Editing a minibinder against a shikimate kinase

The target is shikimate kinase from Candidatus Daviesbacteria.

Target sequence: MNTKNELIFLVGPGSAGKSTTGRILANKLGYEFVDIDFVFCERIGFISDFITEQGYKAYSEVNSMLFEQLLEEYPTKTVFPLSSGFLVHKDSPELIRKHKILLKGKGVSILLLPSPLLKESMDIIIPRQMAREYLDLVKKREKAKLRSRHPKYKRYGDIKIFSTEPPEQIADLMLGELNKLGIPKKRVK

Starting minibinder sequence: MKKKFIDLKTYDRYEALYNFLLLIYKKLKKKAKKSGSEDDIKFVEEFKEFTMEYLRFMRKLFNQ

Structure prediction before any mutation:
């Protein structure tokens, strides 16, 4: 990890609460908040449409290029929730390796999951996903995806947060761990 | 050094509208696919652009 630029990356599955807690955390730090999924939609198009039309491999490549562009645009004091597949998709092992190196060299990663136990995490995440009709997700597919990805997620994060508390409390836990690393850093005169 | 503060309560209201627009878009897209109607397809594209413009507005308003 690298604390110099005060870049914070949130890692975890969809509906784990990365964007919600990330916005609260950014407020508490006084940092920028950049939702990569929103930027993708703004600059390129809806992610689900893109994957349907171009395939996941093409999506992962464009998402990676966008992330690198955003690191240039937001070089310091920024909270980035990452896409759910960013470190765990199967389509390009080379890209996953590149992302691991990039996150380690650029900032501090925080894993967010409800629990280290797959069943407990699934019991929280799947109902959240199904309750959000606008996501238009298929339950069986999302269960299989989370089963496959959950062991991989657990290996990531300079900081690991396993919690089902409300978002404000999770953000406070994240802030406490960042404080132990000297984030935020003292103002430079 | 004070960064722009995100009013999270107001943000949630704007995001709820975005999520509703996205839901409508997906329903219209399914209708157009089933009908094959040129008018339906054209309306879906117009609604898509409207939804994307709202997202751009929302993102700019909350500096995201």

All structures here are modeled, and their effects on binding are estimates that no experiment has tested.

The first round edits the binder with F to H at position 5, N to F at position 19 and Q to K at position 64. Predicted binding is about the same, so the starting sequence remains the working design. In the binder's first helix, N19 rests against target Y134, while the larger F19 also reaches target F38 and L135. In the opening loop, however, H5 loses the contact F5 had with target N27, and the tail hardly engages with either residue at 64. Gains and losses may simply cancel.

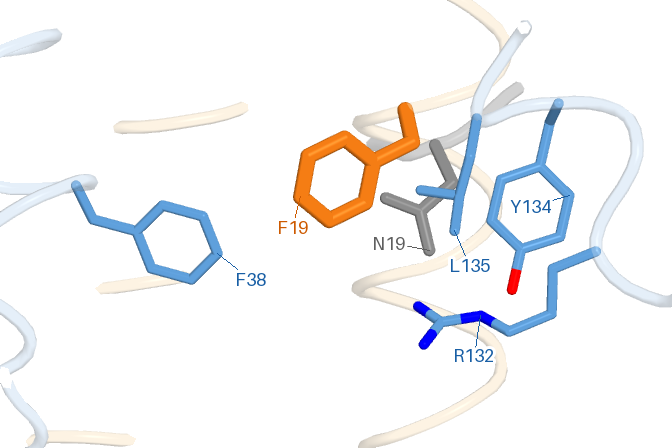
N to F at position 19 near target F38, Y134 and L135, with the old side chain gray, the new one orange and target residues blue. Dashes in these pictures mark polar contacts in a single prediction; a bond that most other predictions lack is treated as absent in the text.

The next round changes Y to M at position 18, L to H at position 23 and K to V at position 29, all in the first helix. This is expected to hurt, and the edits are dropped. M18 settles against target F38, and H23 hydrogen bonds to the backbone of target Y134. But valine cannot keep the salt bridge from K29 to target D49, and the binder shifts, losing its loop contacts with target N27.

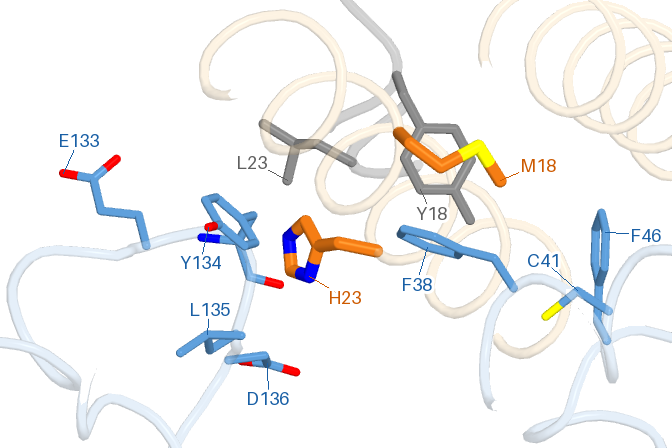
L to H at position 23 and Y to M at position 18, with target F38, F46 and Y134.

Round three combines Y to Q at position 11, L to H at position 23 and M to Q at position 52. The result is predicted to bind worse and is set aside. Y11, in the first helix, both lies against target R23 and hydrogen bonds to it, whereas glutamine only grazes it. H23 finds a hydrogen bond to target D136, and Q52, in the second helix, still meets target F46. Losing the ring beside the arginine is a plausible cost.

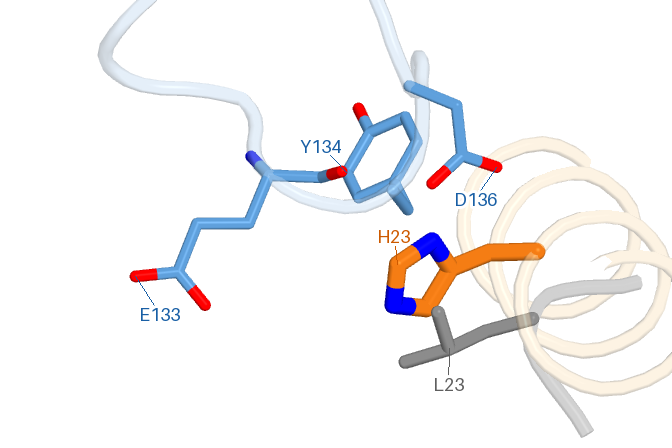
L to H at position 23, with target E133, Y134 and D136.

With L to F at position 22 and N to R at position 63, round four is expected neither to help nor to hurt, and the working design stands. In the first helix, F22 keeps leucine's contact with target F46 and extends to target Y134. R63 gives the loosely engaged tail a salt bridge to target E42. Meanwhile, binder K26 loses its hydrogen bond to the target Y134 backbone, which may offset these additions.

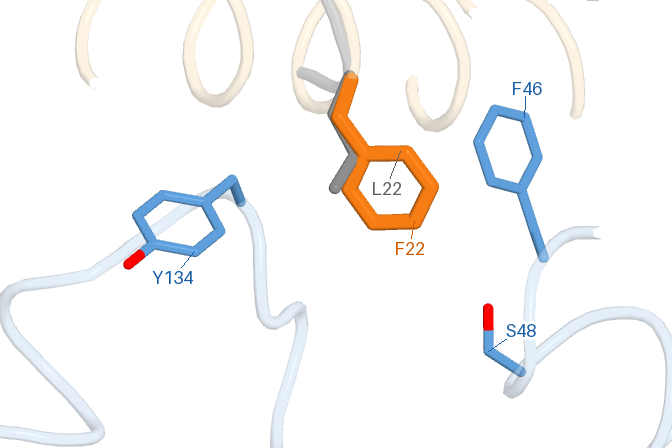
L to F at position 22, with target F46, S48 and Y134.

Round five brings M to W at position 1, Y to M at position 25 and K to A at position 48. The design is predicted to bind far worse and is discarded. It has no reliable placement on the target, so only the old contacts can guide us. M1 has no lasting partner, but Y25 in the first helix and K48 in the second both lean on target F46, and Y25 hydrogen bonds to target D49. The edits probably strip cover from the F46 ring and remove that polar anchor.

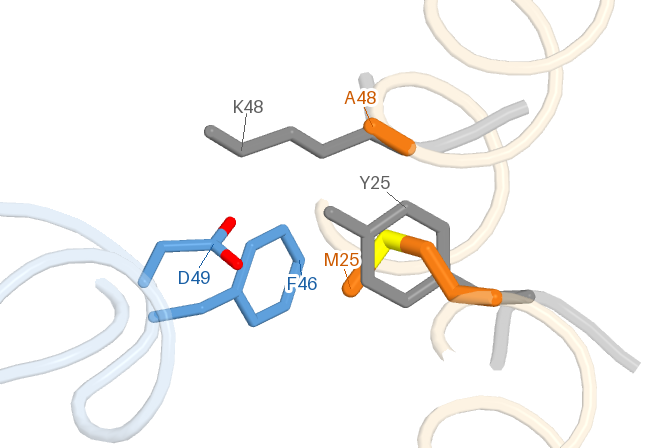
Y to M at position 25 and K to A at position 48, with target F46 and D49.

Next come K to P at position 26 and K to Y at position 48. These are expected to hurt badly and are not kept. Again the model cannot place the binder with confidence. K26 normally hydrogen bonds to the target backbone at Y134 and L135. Proline cannot do so, and it tends to break a helix. Tyrosine may also fit poorly where K48 lies along target F46.

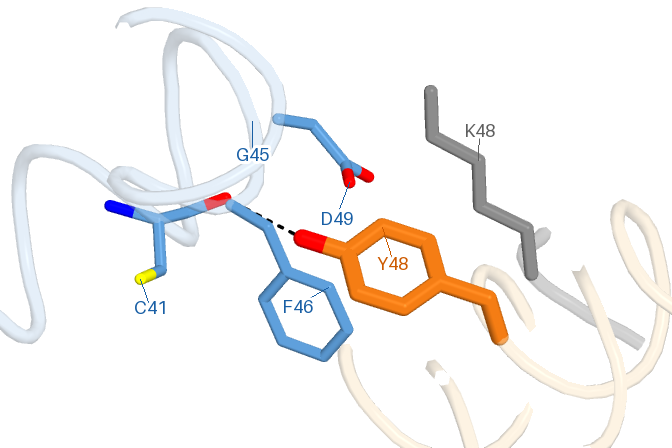
K to Y at position 48, with target C41, G45, F46 and D49.

Round seven makes three edits in the first helix: L to I at position 8, Y to L at position 11 and E to D at position 15. Predicted binding is worse, leaving the working design unchanged. All three original residues engage target R23. I8 now meets target I24 and N27 instead, L11 touches the arginine without a hydrogen bond, and the shorter D15 loses the salt bridge. Binder D12 picks up a bridge to that arginine, apparently without making up the difference.

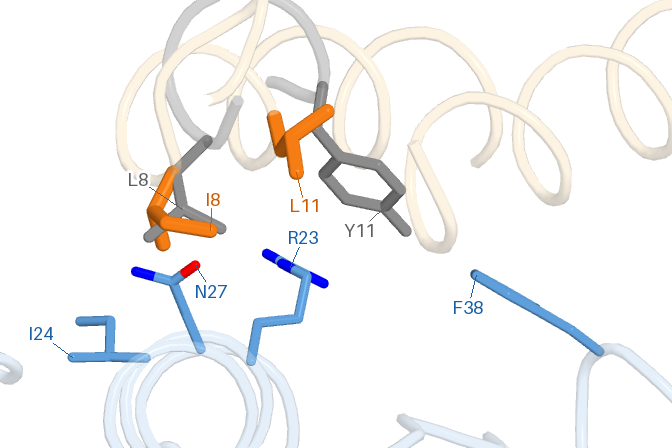
L to I at position 8 and Y to L at position 11, with target R23, I24 and N27.

Round eight changes K to V at position 3, N to Y at position 19 and L to G at position 23. This version is predicted to bind better and becomes the working design. Where asparagine touched only target Y134, Y19 spans target F38 and Y134, and binder E15, Y18 and M52 gain contacts too. V3, in the opening loop, and G23 both touch the target less than their predecessors. The new ring may join the two target aromatics while glycine makes room, although the edits cannot be credited separately.

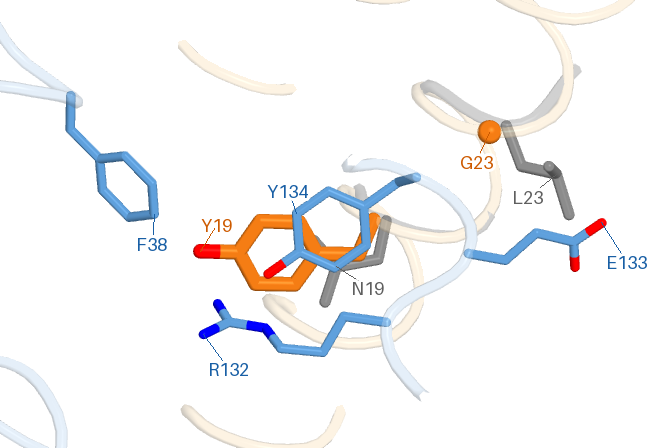
N to Y at position 19 and L to G at position 23, with target F38, E133 and Y134.

The ninth round pairs Y to K at position 11 with R to H at position 59. It is expected to hurt greatly, and neither edit stays. K11 brings a positive charge toward target R23 and scarcely contacts it. In the second helix, R59 lies on target F38 and forms a salt bridge with target E42; histidine hydrogen bonds to E42 but leaves F38. The binder's loop also comes off target N27. Lost packing at both edited sites may be responsible.

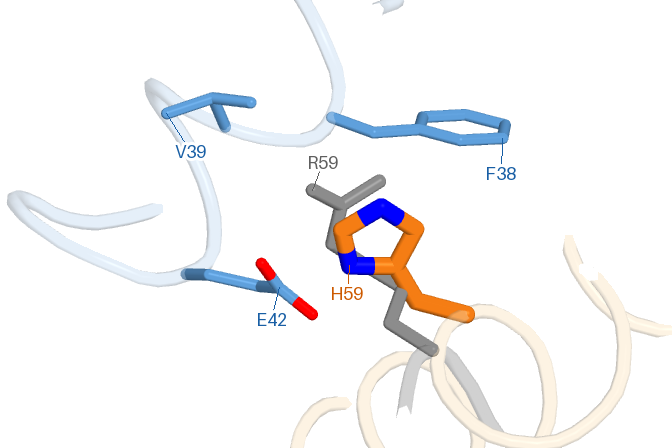
R to H at position 59, with target F38, V39 and E42.

In round ten, the edits are V to L at position 3, E to L at position 15 and K to Y at position 27. The design is predicted to bind worse and goes no further. L15 still touches target F38 but cannot pair with target R23. Y27, in the first helix, trades a salt bridge with target E133 for contact with target L135, and L3 finds no steady partner. The binder shifts, suggesting that charge pairing helps to position it.

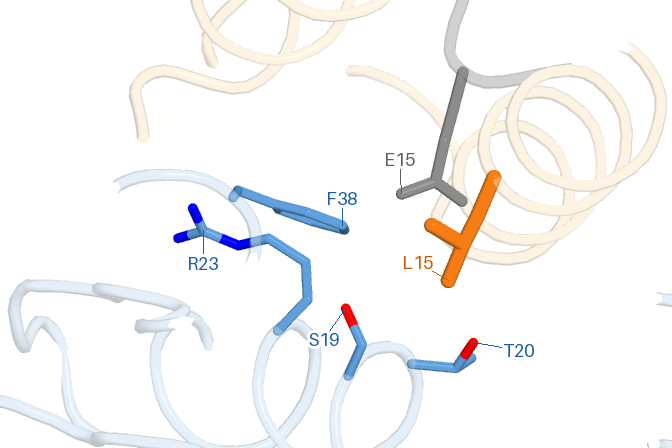
E to L at position 15, with target S19, T20, R23 and F38.

Round eleven introduces K to L at position 4, K to T at position 29 and R to K at position 56. These edits are expected to hurt, so the working design is retained. In the opening loop, L4 gives up a salt bridge to target E32, and T29 gives up another to target D49. In the second helix, K56 stays beside target E42 but lacks arginine's hydrogen bond to its backbone. Each edit removes a polar link, and any could contribute.

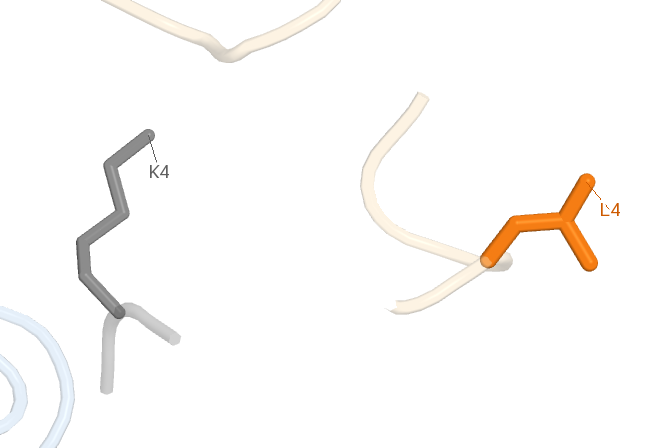
K to L at position 4, with the old binder laid onto the new pose and no target residue close enough to draw.

Round twelve concerns only the opening loop, with K to L at position 2, F to P at position 5 and I to V at position 6. It is expected to help, and all three edits enter the working design. L2 rests on target G30, where lysine had no steady contact. P5 and V6 preserve the packing and the backbone hydrogen bond at target N27, and binder V3 gains a backbone-to-backbone hydrogen bond with target G30. Proline restricts backbone motion, so it may help hold the loop in a suitable shape.

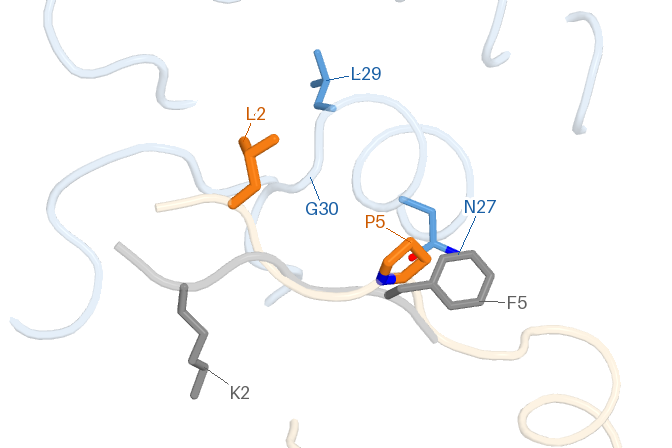
K to L at position 2 and F to P at position 5, with target N27, L29 and G30 and the old binder laid onto the new pose.

The following round changes E to R at position 15 and R to K at position 59. Binding is predicted to be far worse, and both are dropped. The charge reversal removes the salt bridge to target R23, and R15 hydrogen bonds to target S19 instead. K59 touches target E42 without a salt bridge. Both positions lose target F38, and the loop loses target G30, so the cost is probably spread across the interface.

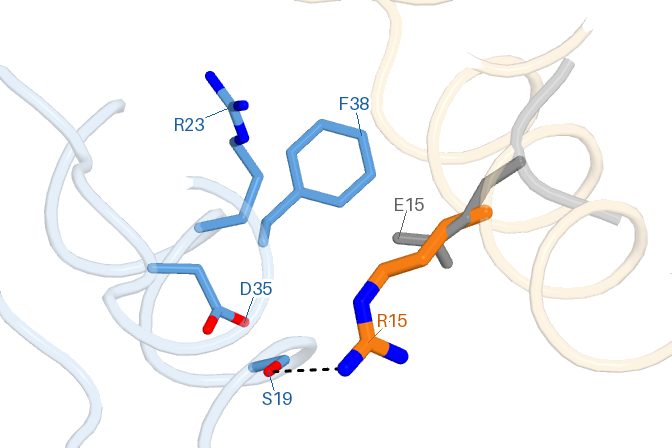
E to R at position 15, with target S19, R23, D35 and F38.

Round fourteen applies Y to K at position 11 and L to M at position 55. This design is also predicted to bind much worse and is abandoned. K11 lies against target R23, but with a like charge and no hydrogen bond. In the second helix, L55 sits on target F38 and C41, whereas the flexible methionine moves from F38 toward target E42. Both rounds containing K11 fare very poorly, which casts suspicion on it without isolating it.

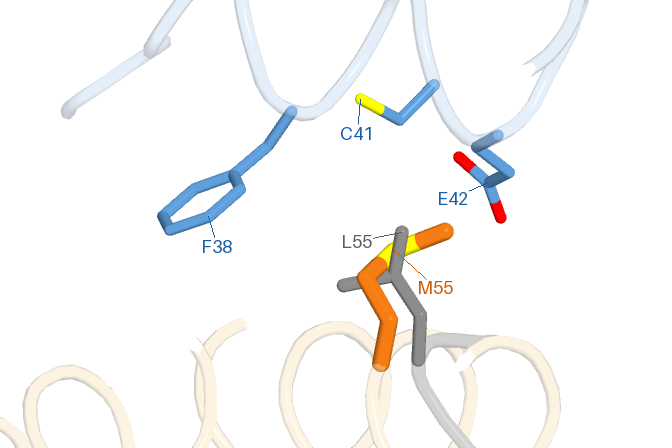
L to M at position 55, with target F38, C41 and E42.

Round fifteen changes L to K at position 22, G to E at position 23 and L to R at position 55. These are expected to hurt severely and are left behind. No trustworthy pose emerges. The leucines had covered target F46, F38 and C41, and glycine had sat just off target Y134. Pressing charged groups against this largely nonpolar surface probably costs them water without supplying good partners.

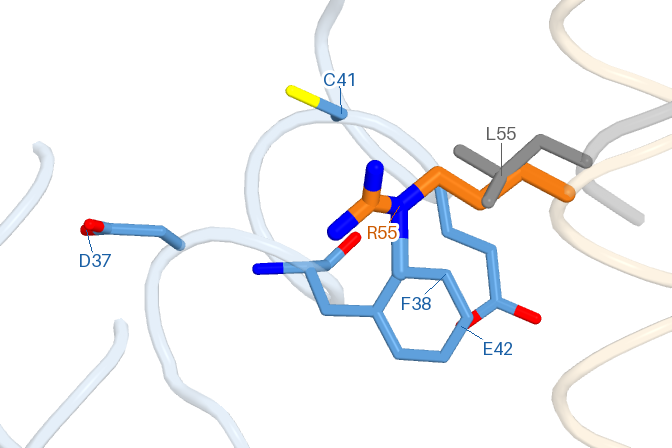
L to R at position 55, with target D37, F38, C41 and E42.

In round sixteen, Y to E at position 11 accompanies Y to F at position 19 and K to Y at position 26. The combination is predicted to bind worse, and the working design holds. The binder shifts: E11 leaves target R23 for a salt bridge with target R132, and F19 leaves target F38 and Y134 for that same residue. Y26 touches target S48 in place of lysine's hydrogen bond to the target Y134 backbone. The new contacts seem a poor exchange for the old arrangement.

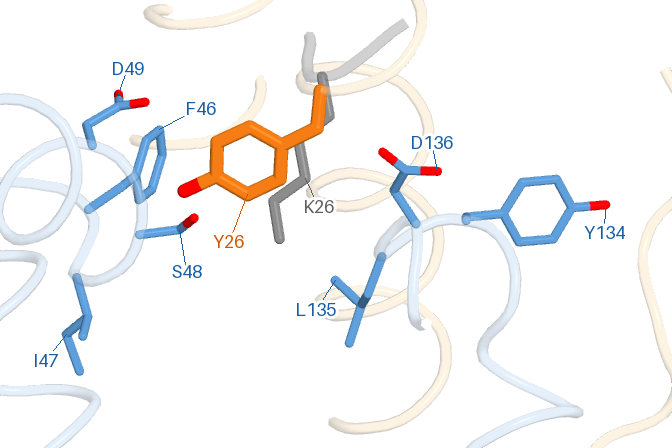
K to Y at position 26, with target S48, D49, Y134 and L135.

Round seventeen makes L to Y at position 22 and R to L at position 59. The pair is predicted to bind better and is carried into the working design. Y22 keeps target F46 and reaches target Y134, as phenylalanine did, while its hydroxyl can account for a new hydrogen bond to target S48. L59 packs against target F38 and E42 with no salt bridge. Histidine and lysine both lost F38, so nonpolar contact may matter more than charge here. Binder K27 also loses its bridge to target E133.

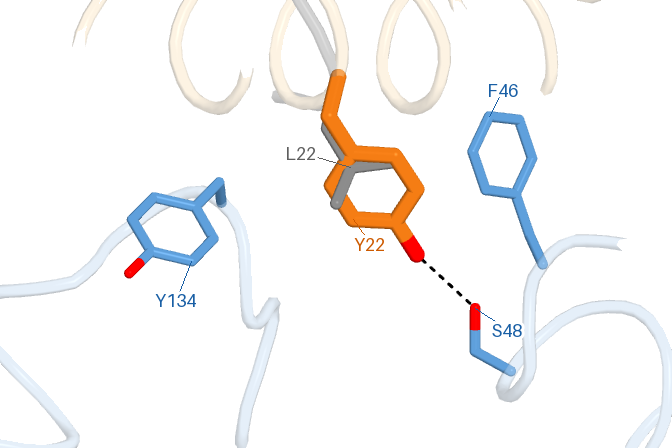
L to Y at position 22, with target F46, S48 and Y134.

Round eighteen changes K to R at position 26, F to I at position 43 and N to K at position 63. Predicted binding is essentially unchanged, and the edits are not adopted. K26 by now only brushes the target, while arginine hydrogen bonds to target S48 and forms a salt bridge with target D49. Position 43, in the second helix, and position 63 make little or no contact in either form. The contacts do not explain why the added bonds bring no gain.

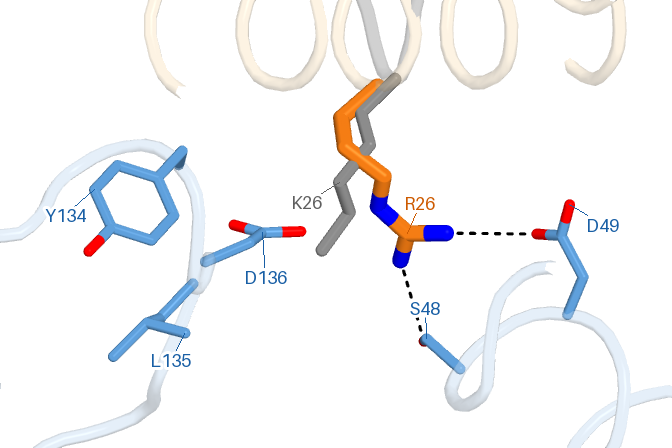
K to R at position 26, with target S48, D49 and Y134.

The best design is the one from round seventeen, which also carries the edits of rounds eight and twelve. It is predicted to bind far better than the start, with a confidently modeled interface.

Final sequence: MLVKPVDLKTYDRYEALYYFLYGIYKKLKKKAKKSGSEDDIKFVEEFKEFTMEYLRFMLKLFNQ

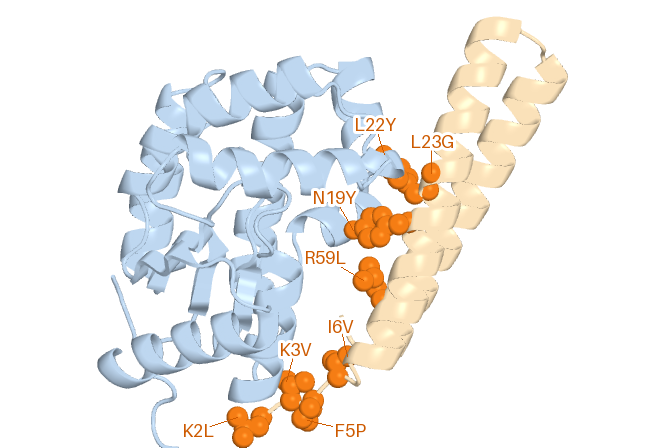
The final complex, with the target pale blue, the binder pale orange and side chains that differ from the start as orange spheres.

The predictions favor a binder that covers target F38, F46 and Y134 with aromatic and nonpolar side chains. Tyrosines at binder positions 18, 19, 22 and 25 do this from the first helix, with Y22 and Y25 also hydrogen bonding to target S48 and D49. From the second helix, L55, M58 and L59 meet target F38, while K48, T51 and M52 line target F46. Glycine is accommodated at binder position 23.

Around this core, the models favor binder L8, Y11 and E15 against target R23, binder K29 paired with target D49, and binder R56 bonded to the target E42 backbone. The opening loop does best with L2, V3, P5 and V6, lying along target N27 and G30 and hydrogen bonding through its backbone.

Since every round combines edits, these preferences are inferences. They argue against replacing Y11 or E15, especially with positive residues, against charges at positions 22 and 55, and against proline within the first helix. Extra salt bridges alone are not expected to ensure better binding; the favored designs extend the packing while keeping the polar anchors at target R23, N27 and D49.